How does an antibody grip a surface that mixes charged, polar and greasy side chains? Here, strands bearing histidines, an arginine and an isoleucine lie beside loops offering a glutamate, a proline and a tyrosine. A binder must cover the rings and hydrocarbon while leaving the polar groups with partners or water.

The target is an Ig-like domain-containing protein from Cyprinidae, the carp family: MNRFICVFAVFINKVCLQVTVEGVIGGSVVLPCSSTEHHVKLHDTDVHWRHNGSNIVFDIIKGEDSLVLQDSEYKNRAESFPPEYLRRNFSIKLNNLQHIHAGKYICHITPSYEQKTVLLIINGV

The starting binder is an antibody Fv: VH: EVQLLESGGDLIQPGGSLRLSCAASGVNFEEYDMSWVRQAPGKGLEWVSIIYLTGITYYADSVKGRFTISRDNSKNTLYLQMHSLRAEDTAVYYCARDRVRYGMDVWGKGTTVTVSS VL: DIVMTQSPSFLSASVGDRVTITCRASQGISKYLAWYQQKPGKAPKLLIQAASTLQSGVPSRFSGSGSGTEFTLTISSLQPEDFATYYCQQNYYFPLTFGQGTKVEIK

A model of the two together, with the target as the first chain:
């Protein structure tokens, strides 16, 4: 269902800057985001998922889910995997996909100064 | 070609306020993360703050609570609002395009802030 | 905070010399180190990203190496335009921090 497609521009000396995920209308996808920075404790970690710039999809604050600022479009649509946080996997699942959910998703992980970019392509039925 | 130009530097007394601007041209400004870096006279570089394209911000401890970074993508402009200025804030302030883990690859020419009685 | 320590702080050299500047991080930063060149009265210029990747337009006499806590910038044959101050910067962990700088002057 989901696969990692590394979007890469050889001419700019970048390697695997953006992952592409494909979904279908009404389906579900997992947007990948993980950190290899083992020295950072979970309770010190913030994660901010954003869509097409500043639309708020999902926050993890000090290792705990925080939906206070979540945009209403993502209420009951974005799912987390809290048991995976101990493995520093902060991936989220989006359910009931519509065309408006296509586009660029960014996962910011701090304090480790990490950013993961996912392009979601949604195919019609 | 990407160009950045800072403005708004001035001579100001301790406790004063100042807003710096950074005008961007030749770039899709809304697609980039932006930082402020300062350099005190005769000293090295000090990172001050970043604003991501997503609007998320971070600050050096030395300016936290006193400085606010912001952006207006419709004007291709980055701002640094400074309050409660101190003598140690005296520096040339640069704006820079921040490629996150790939360094700051475009810099403005700098604007000078002097905080003195 | 990750403290970045450059060595030497000051270096006197002649045109044609091989110059090596070291940068030490107070904790591991993987390869996430950048090198900048700054000439008097000018903004810094990015030379090297990710410890060893040369920026477009930077002369091949510049090279970088290292990982973890120890990094080097090498100028294989110093040219007149290379007299400047050089900074390393870790971009691994907030707050972002620079080394104190290495001033390279004409002997």
């Amino acid at each position: 269902m989901n696969r990692f497609i590394c979007v890469f521009a050889v001419f700019i000396n970048k390697v695997c800057l953006q992952v592409t995920v494909e979904g279908v209308i009404g389906g579900s996808v997992v947007l990948p985001c993980s950190s290899t920075e083992h020295h950072v404790k979970l309770h010190d970690t913030d994660v901010h998922w954003r869509h097409n710039g500043s639309n708020i999809v999902f926050d993890i604050i000090k290792g705990e889910d925080s939906l206070v600022l979540q945009d209403s479009e993502y209420k009951n649509r974005a799912e987390s995997f809290p048991p995976e946080y101990l493995r520093r996997n902060f991936s989220i699942k989006l359910n009931n996909l519509q065309h408006i959910h296509a586009g660029k998703y960014i996962c910011h992980i701090t304090p480790s100064y990490e950013q993961k970019t996912v392009l979601l392509i949604i195919n019609g039925v | 070609e990407v160009q950045l130009l800072e403005s708004g530097g001035d001579l100001i007394q301790p406790g004063g306020s100042l807003r710096l601007s950074c005008a961007a041209s030749g770039v899709n400004f809304e697609e980039y993360d932006m930082s402020w870096v300062r350099q005190a006279p005769g000293k090295g570089l000090e990172w001050v703050s970043i604003i991501y394209l997503t609007g998320i911000t971070y600050y050096a401890d030395s300016v936290k609570g006193r400085f606010t970074i912001s952006r207006d993508n419709s004007k291709n402009t980055l701002y640094l609002q400074m309050h409660s200025l101190r003598a140690e804030d005296t520096a040339v302030y640069y704006c820079a395009r921040d490629r996150v883990r790939y360094g700051m690859d475009v810099w403005g020419k700098g604007t000078t802030v002097t905080v003195s009685s | 905070d990750i403290v970045m320590t450059q060595s030497p702080s000051f270096l006197s050299a002649s045109v044609g010399d091989r110059v090596t500047i070291t940068c030490r991080a107070s904790q591991g930063i993987s390869k996430y180190l950048a090198w900048y060149q700054q000439k008097p009265g000018k903004a810094p210029k990015l030379l090297i990203q990710a410890a060893s990747t040369l920026q477009s337009g930077v002369p091949s006499r510049f090279s970088g190496s290292g990982s973890g806590t120890e990094f080097t910038l090498t100028i294989s044959s110093l040219q007149p335009e290379d007299f400047a101050t050089y900074y390393c910067q870790q971009n691994y962990y907030f707050p972002l921090t620079f080394g104190q700088g290495t001033k390279v002057e004409i002997k």

Numbering is sequential along each chain, and binder residues are marked VH or VL. All structures and binding effects here are computed, not measured.

## VH Y52P and T54A

VH Y52 rests on target H108, while VH T54 hydrogen-bonds to that histidine and touches target R50, G53 and I106. With both Y52P and T54A, would predicted binding get stronger?

No, it weakens greatly, and the mutant has no reliable pose. Losing a ring, losing a hydroxyl or constraining the loop with proline could each be responsible.

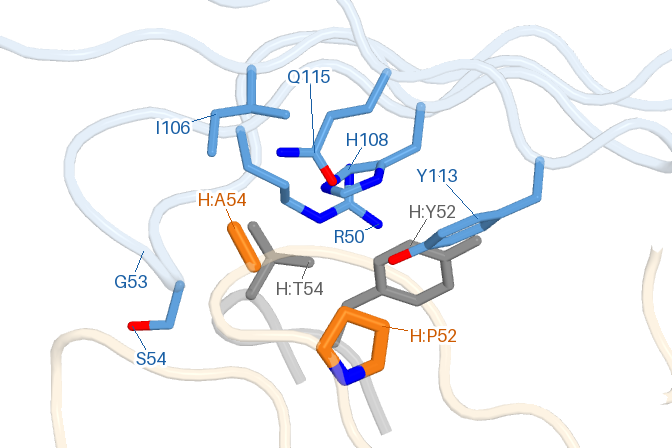
VH Y52P and T54A near target R50, I106 and H108, with old side chains gray, new ones orange and target residues blue. Throughout, dashed lines are the polar contacts of just the one model drawn; the discussion ignores those that don't recur across predictions.

## VH Y52D

Does VH Y52D alone, replacing the ring on target H108, weaken or strengthen the predicted association?

It weakens it sharply, again leaving the binder's placement uncertain. A short, charged aspartate probably cannot supply the broad packing surface of a ring.

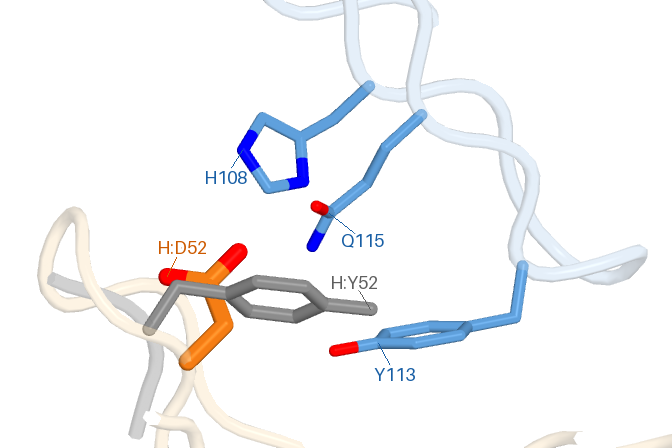
VH Y52D with target H108, Y113 and Q115.

## VH D33G

VH D33 only grazes target Q115. If D33G removes its side chain, does predicted binding suffer?

Yes, badly, and no dependable pose emerges. So faint a contact does not explain the loss; the aspartate may help organize the binder's own loops.

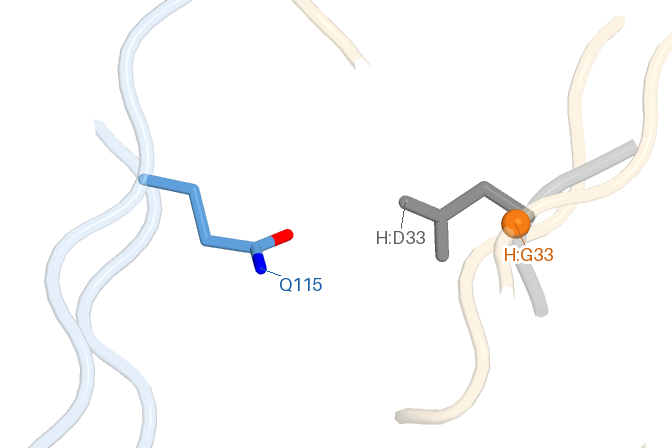
VH D33G with target Q115.

## VH D33Q

Is it true that VH D33Q, putting a longer, neutral side chain at that same light contact with target Q115, leaves predicted binding unaffected?

No, it drops steeply, with no trustworthy pose. Since neither glycine nor glutamine substitutes, aspartate's charge or particular shape may matter. The starting design remains the best design so far.

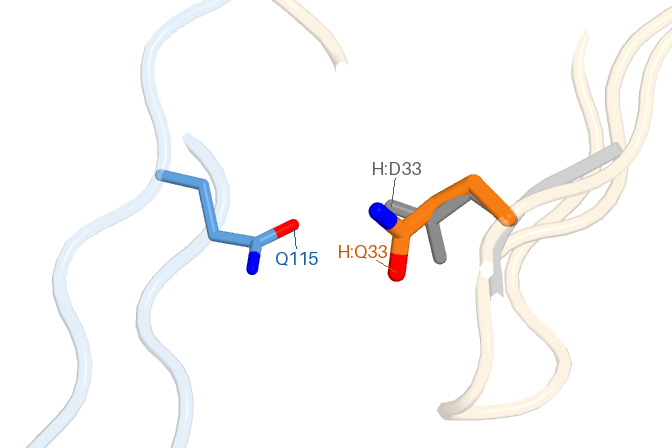
VH D33Q with target Q115.

## VH V100G and Y102N

In CDR-H3, VH V100 lies against target Y113 and VH Y102 against target L17. Are V100G and Y102N together positive, negative or null for predicted affinity?

Strongly positive, and both edits are carried forward. VH G100 only brushes Y113 and VH N102 makes no lasting target contact, but VL Y93 gains packing and a hydrogen bond with target H39. A less bulky CDR-H3 may let the binder settle more closely elsewhere, though neither edit can be credited alone.

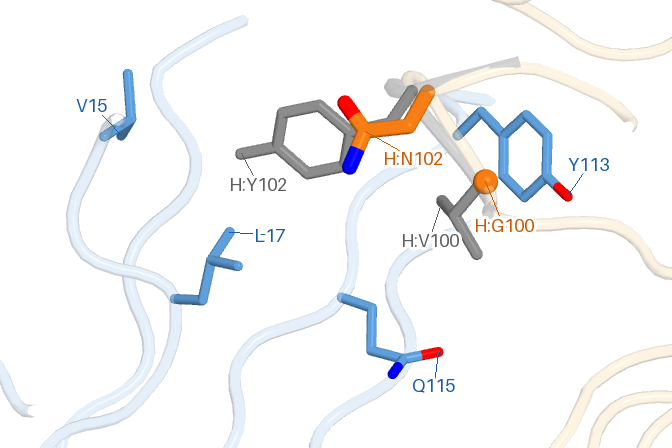
VH V100G and Y102N with target V15, L17, Y113 and Q115.

## VL K31R and L96F

VL K31 has no persistent target contact, and VL L96 touches target Y113. Is a mutant with K31R and L96F predicted to bind more poorly than the best design so far?

Yes, much more poorly. VL R31 still makes no stable contact, and VL F96 touches Y113. That tyrosine gains a hydrogen bond with VH D33 but loses one with VH D98, along with packing from VH I50 and VL N91. The larger phenylalanine may push it out of place, although that edit is not tested alone.

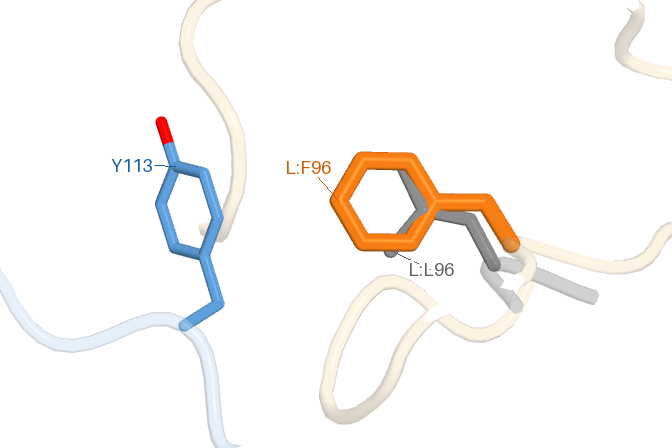
VL L96F with target Y113.

## VH I50S and VL N91G

VH I50 and VL N91 both press on target Y113. Would VH I50S with VL N91G tighten modelled binding?

No, it becomes far weaker. The serine loses steady contact and the glycine scarcely reaches Y113. VL Y92 also comes away from target H39, and VL F94 stops packing on target P111. Together, the smaller residues probably leave the pocket around Y113 too loose.

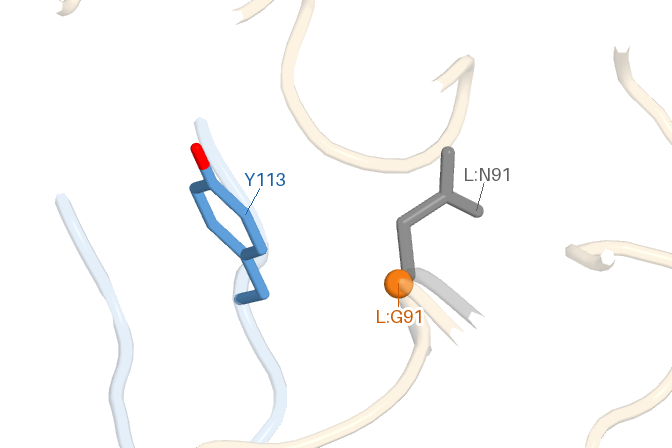
VL N91G with target Y113.

## VH Y52W

In the best design so far, VH Y52 contacts target Y113 as well as H108. Does Y52W weaken or strengthen the computed association?

It strengthens it, and the edit is kept. Tryptophan retains both contacts and adds a hydrogen bond to target Q115. Its broader ring system, with an NH donor, plausibly suits a spot where target rings lie beside an amide.

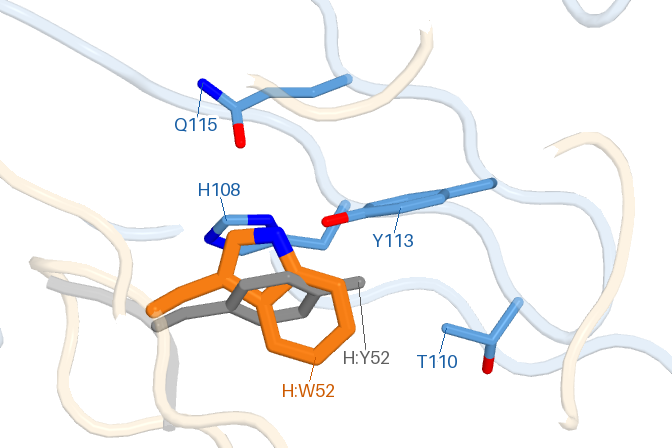
VH Y52W with target H108, T110, Y113 and Q115.

## VH I56V

VH I56 sits against target H48, R50 and H108. If I56V shortens it by a carbon, does predicted binding suffer?

No, it improves, and this mutant becomes the best design so far. Valine touches the same residues, while a backbone hydrogen bond between VL Y92 and target Y113 disappears. These contacts do not explain the gain, though the smaller side chain may fit more easily.

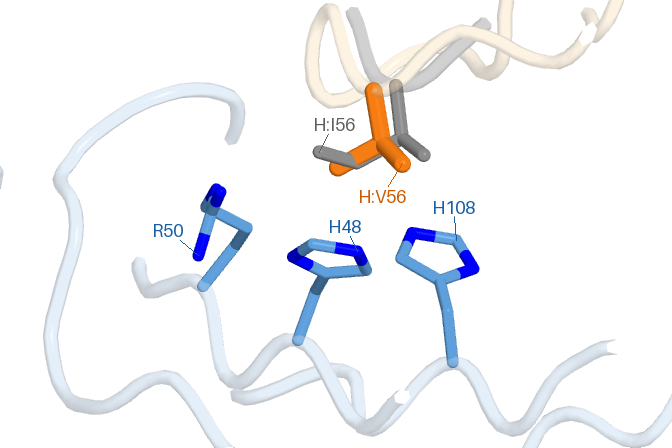
VH I56V with target H48, R50 and H108.

## VH L53F

VH L53 makes a hydrophobic contact with target I106. Does L53F leave predicted binding unaffected?

No, it falls. Phenylalanine keeps I106 and also reaches target G53, so extra contact is no guarantee of improvement. Perhaps the rigid ring fits this spot less comfortably than leucine.

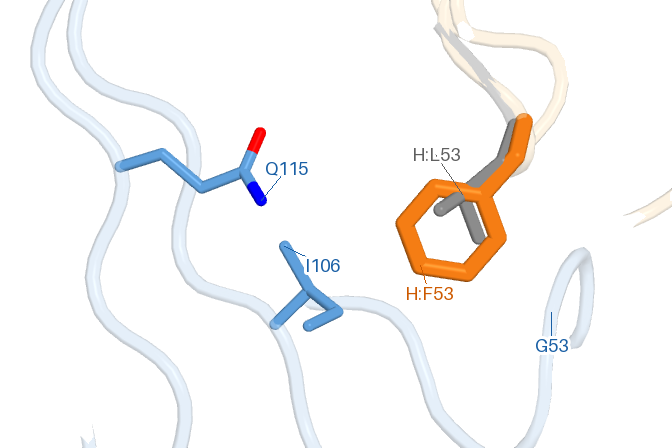
VH L53F with target G53, I106 and Q115.

## VH W52R

VH W52 lies on target H108 and Y113 and hydrogen-bonds to Q115. Is W52R positive, negative or null for predicted affinity?

Heavily negative. The binder adopts a different pose, in which arginine forms a salt bridge with target E37 and touches Y113, but leaves H108 and Q115. The new charge pair apparently cannot make up for the lost aromatic fit.

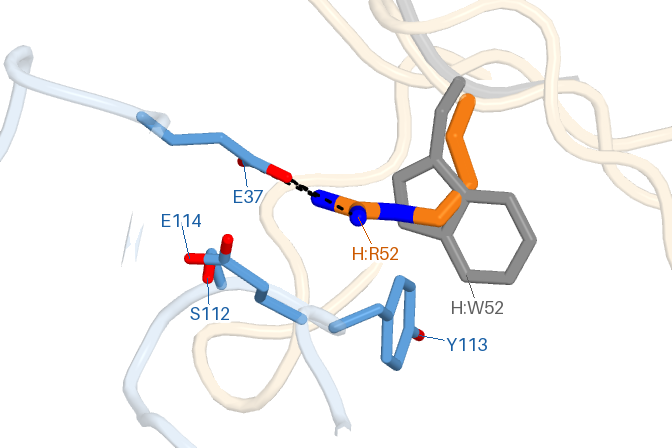
VH W52R with target E37, S112, Y113 and E114, the earlier binder laid onto the mutant's pose.

## VL Y93L

VL Y93 hydrogen-bonds to target H39 and packs against H39, V40, P111 and S112. Is the Y93L mutant expected to bind more poorly than the best design so far?

No, predicted binding is comparable, and the edit is not adopted. Leucine keeps only S112, but neighbouring VL Y92 picks up a hydrogen bond to H39, which may offset the losses.

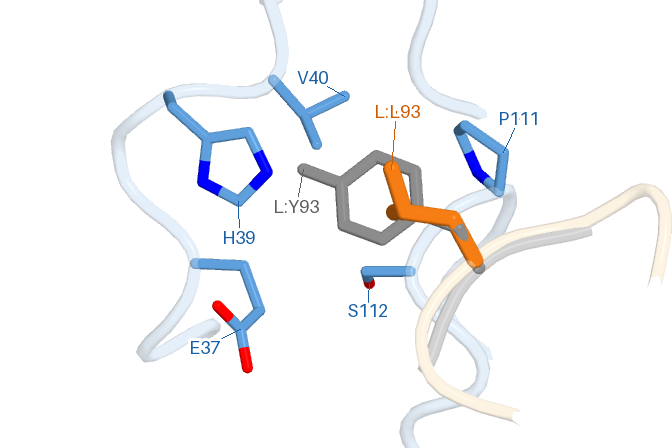
VL Y93L with target E37, H39, V40, P111 and S112.

## VH V56L and VL F94Y

VH V56 touches target H48, R50 and H108. VL F94 covers target T110, P111 and Y113, and forms a backbone-to-backbone hydrogen bond with P111. Would VH V56L with VL F94Y strengthen predicted binding?

No, it weakens considerably. Leucine keeps valine's partners, and tyrosine keeps all but T110, which VH W52 now touches. VH R101 gains packing on Y113, and VL Y92 regains its backbone bond to that residue. The contacts offer no clear explanation; either the reshaped side chain or the added hydroxyl may fit poorly.

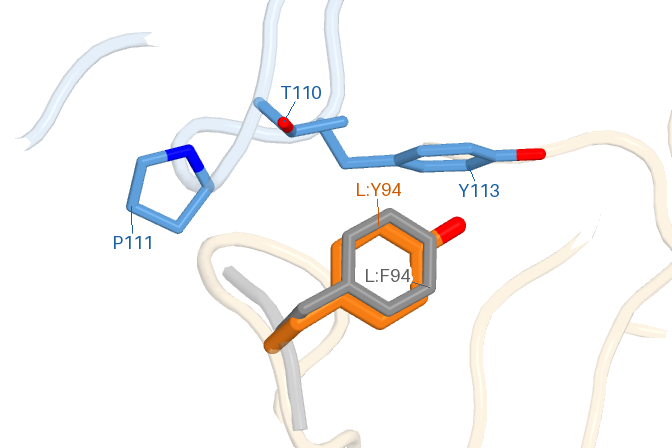
VL F94Y with target T110, P111 and Y113.

## VH W52Y

VH W52 spans target H108, Y113 and Q115. Now that VH V56 is in place, does restoring tyrosine with W52Y weaken or strengthen the modelled association?

It weakens it greatly. Tyrosine still rests on H108 and Y113 but lacks the hydrogen bond to Q115. This supports the inference that tryptophan's breadth and donor suit the position.

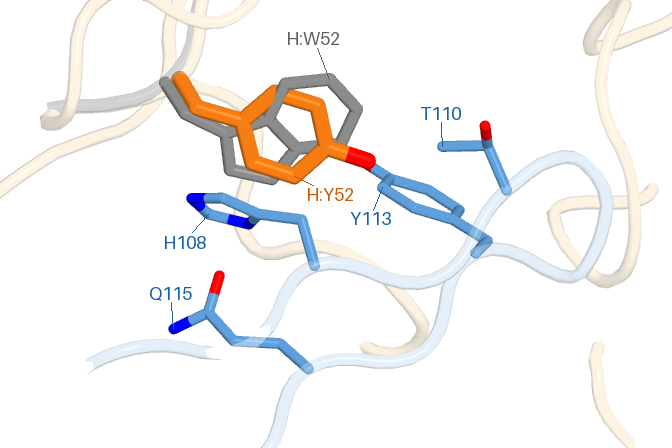
VH W52Y with target H108, T110, Y113 and Q115.

## VL F94T

If F94T replaces the VL ring lying across target T110, P111 and Y113, does predicted binding suffer?

Yes, severely. Threonine keeps the backbone hydrogen bond to P111 and the contact with Y113, but no longer packs on T110 or P111, and VL Y93 loses P111 too. The backbone bond seems insufficient without a ring covering this loop.

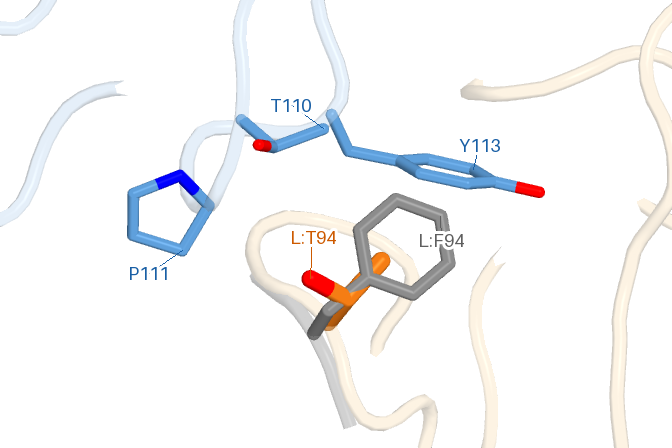
VL F94T with target T110, P111 and Y113.

## The resulting design

The best design overall carries VH Y52W, I56V, V100G and Y102N, with VL unchanged. It has a confidently modelled interface and is predicted to bind far better than the start: VH: EVQLLESGGDLIQPGGSLRLSCAASGVNFEEYDMSWVRQAPGKGLEWVSIIWLTGVTYYADSVKGRFTISRDNSKNTLYLQMHSLRAEDTAVYYCARDRGRNGMDVWGKGTTVTVSS VL: DIVMTQSPSFLSASVGDRVTITCRASQGISKYLAWYQQKPGKAPKLLIQAASTLQSGVPSRFSGSGSGTEFTLTISSLQPEDFATYYCQQNYYFPLTFGQGTKVEIK

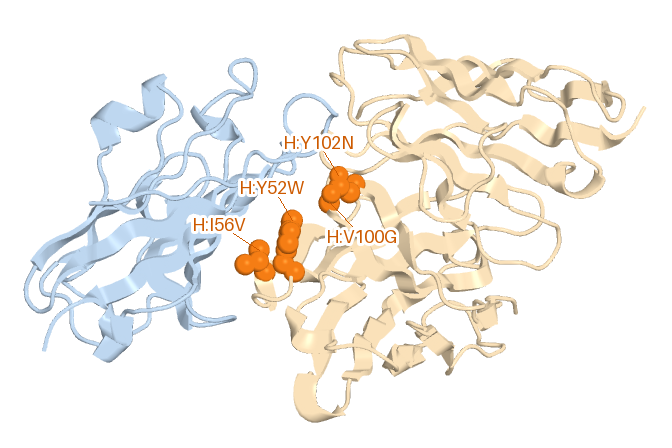
The final complex, with target pale blue, binder pale orange and side chains that differ from the start as orange spheres.

## What does this target want from a binder?

The predictions favor a snug pocket for target Y113, lined by VH I50 and W52 and VL N91, F94 and L96, with a hydrogen bond from VH D98. Paired edits that shrink or enlarge this lining fare badly. Tryptophan is the preferred residue tried at VH 52, reaching target H108 and Q115 as well, and phenylalanine at VL 94 covers the T110–P111 stretch.

On the strands, the predictions favor modest aliphatic side chains: valine at VH 56 and leucine at VH 53, beside the VH T54 hydrogen bond to target H108. At the loops, VH R101 pairs with target E37 and bonds to the backbone of S112 and Y113, while VL Y92 meets E37 and H39, though neither binder residue is varied here. VL 93 accepts tyrosine or leucine.

The predictions also favor glycine and asparagine together at VH 100 and 102, and keeping VH D33 despite its slight contact. They argue against charge at VH 52, a ring at VH 53, a small polar residue at VL 94, and judging an edit by its added contacts alone.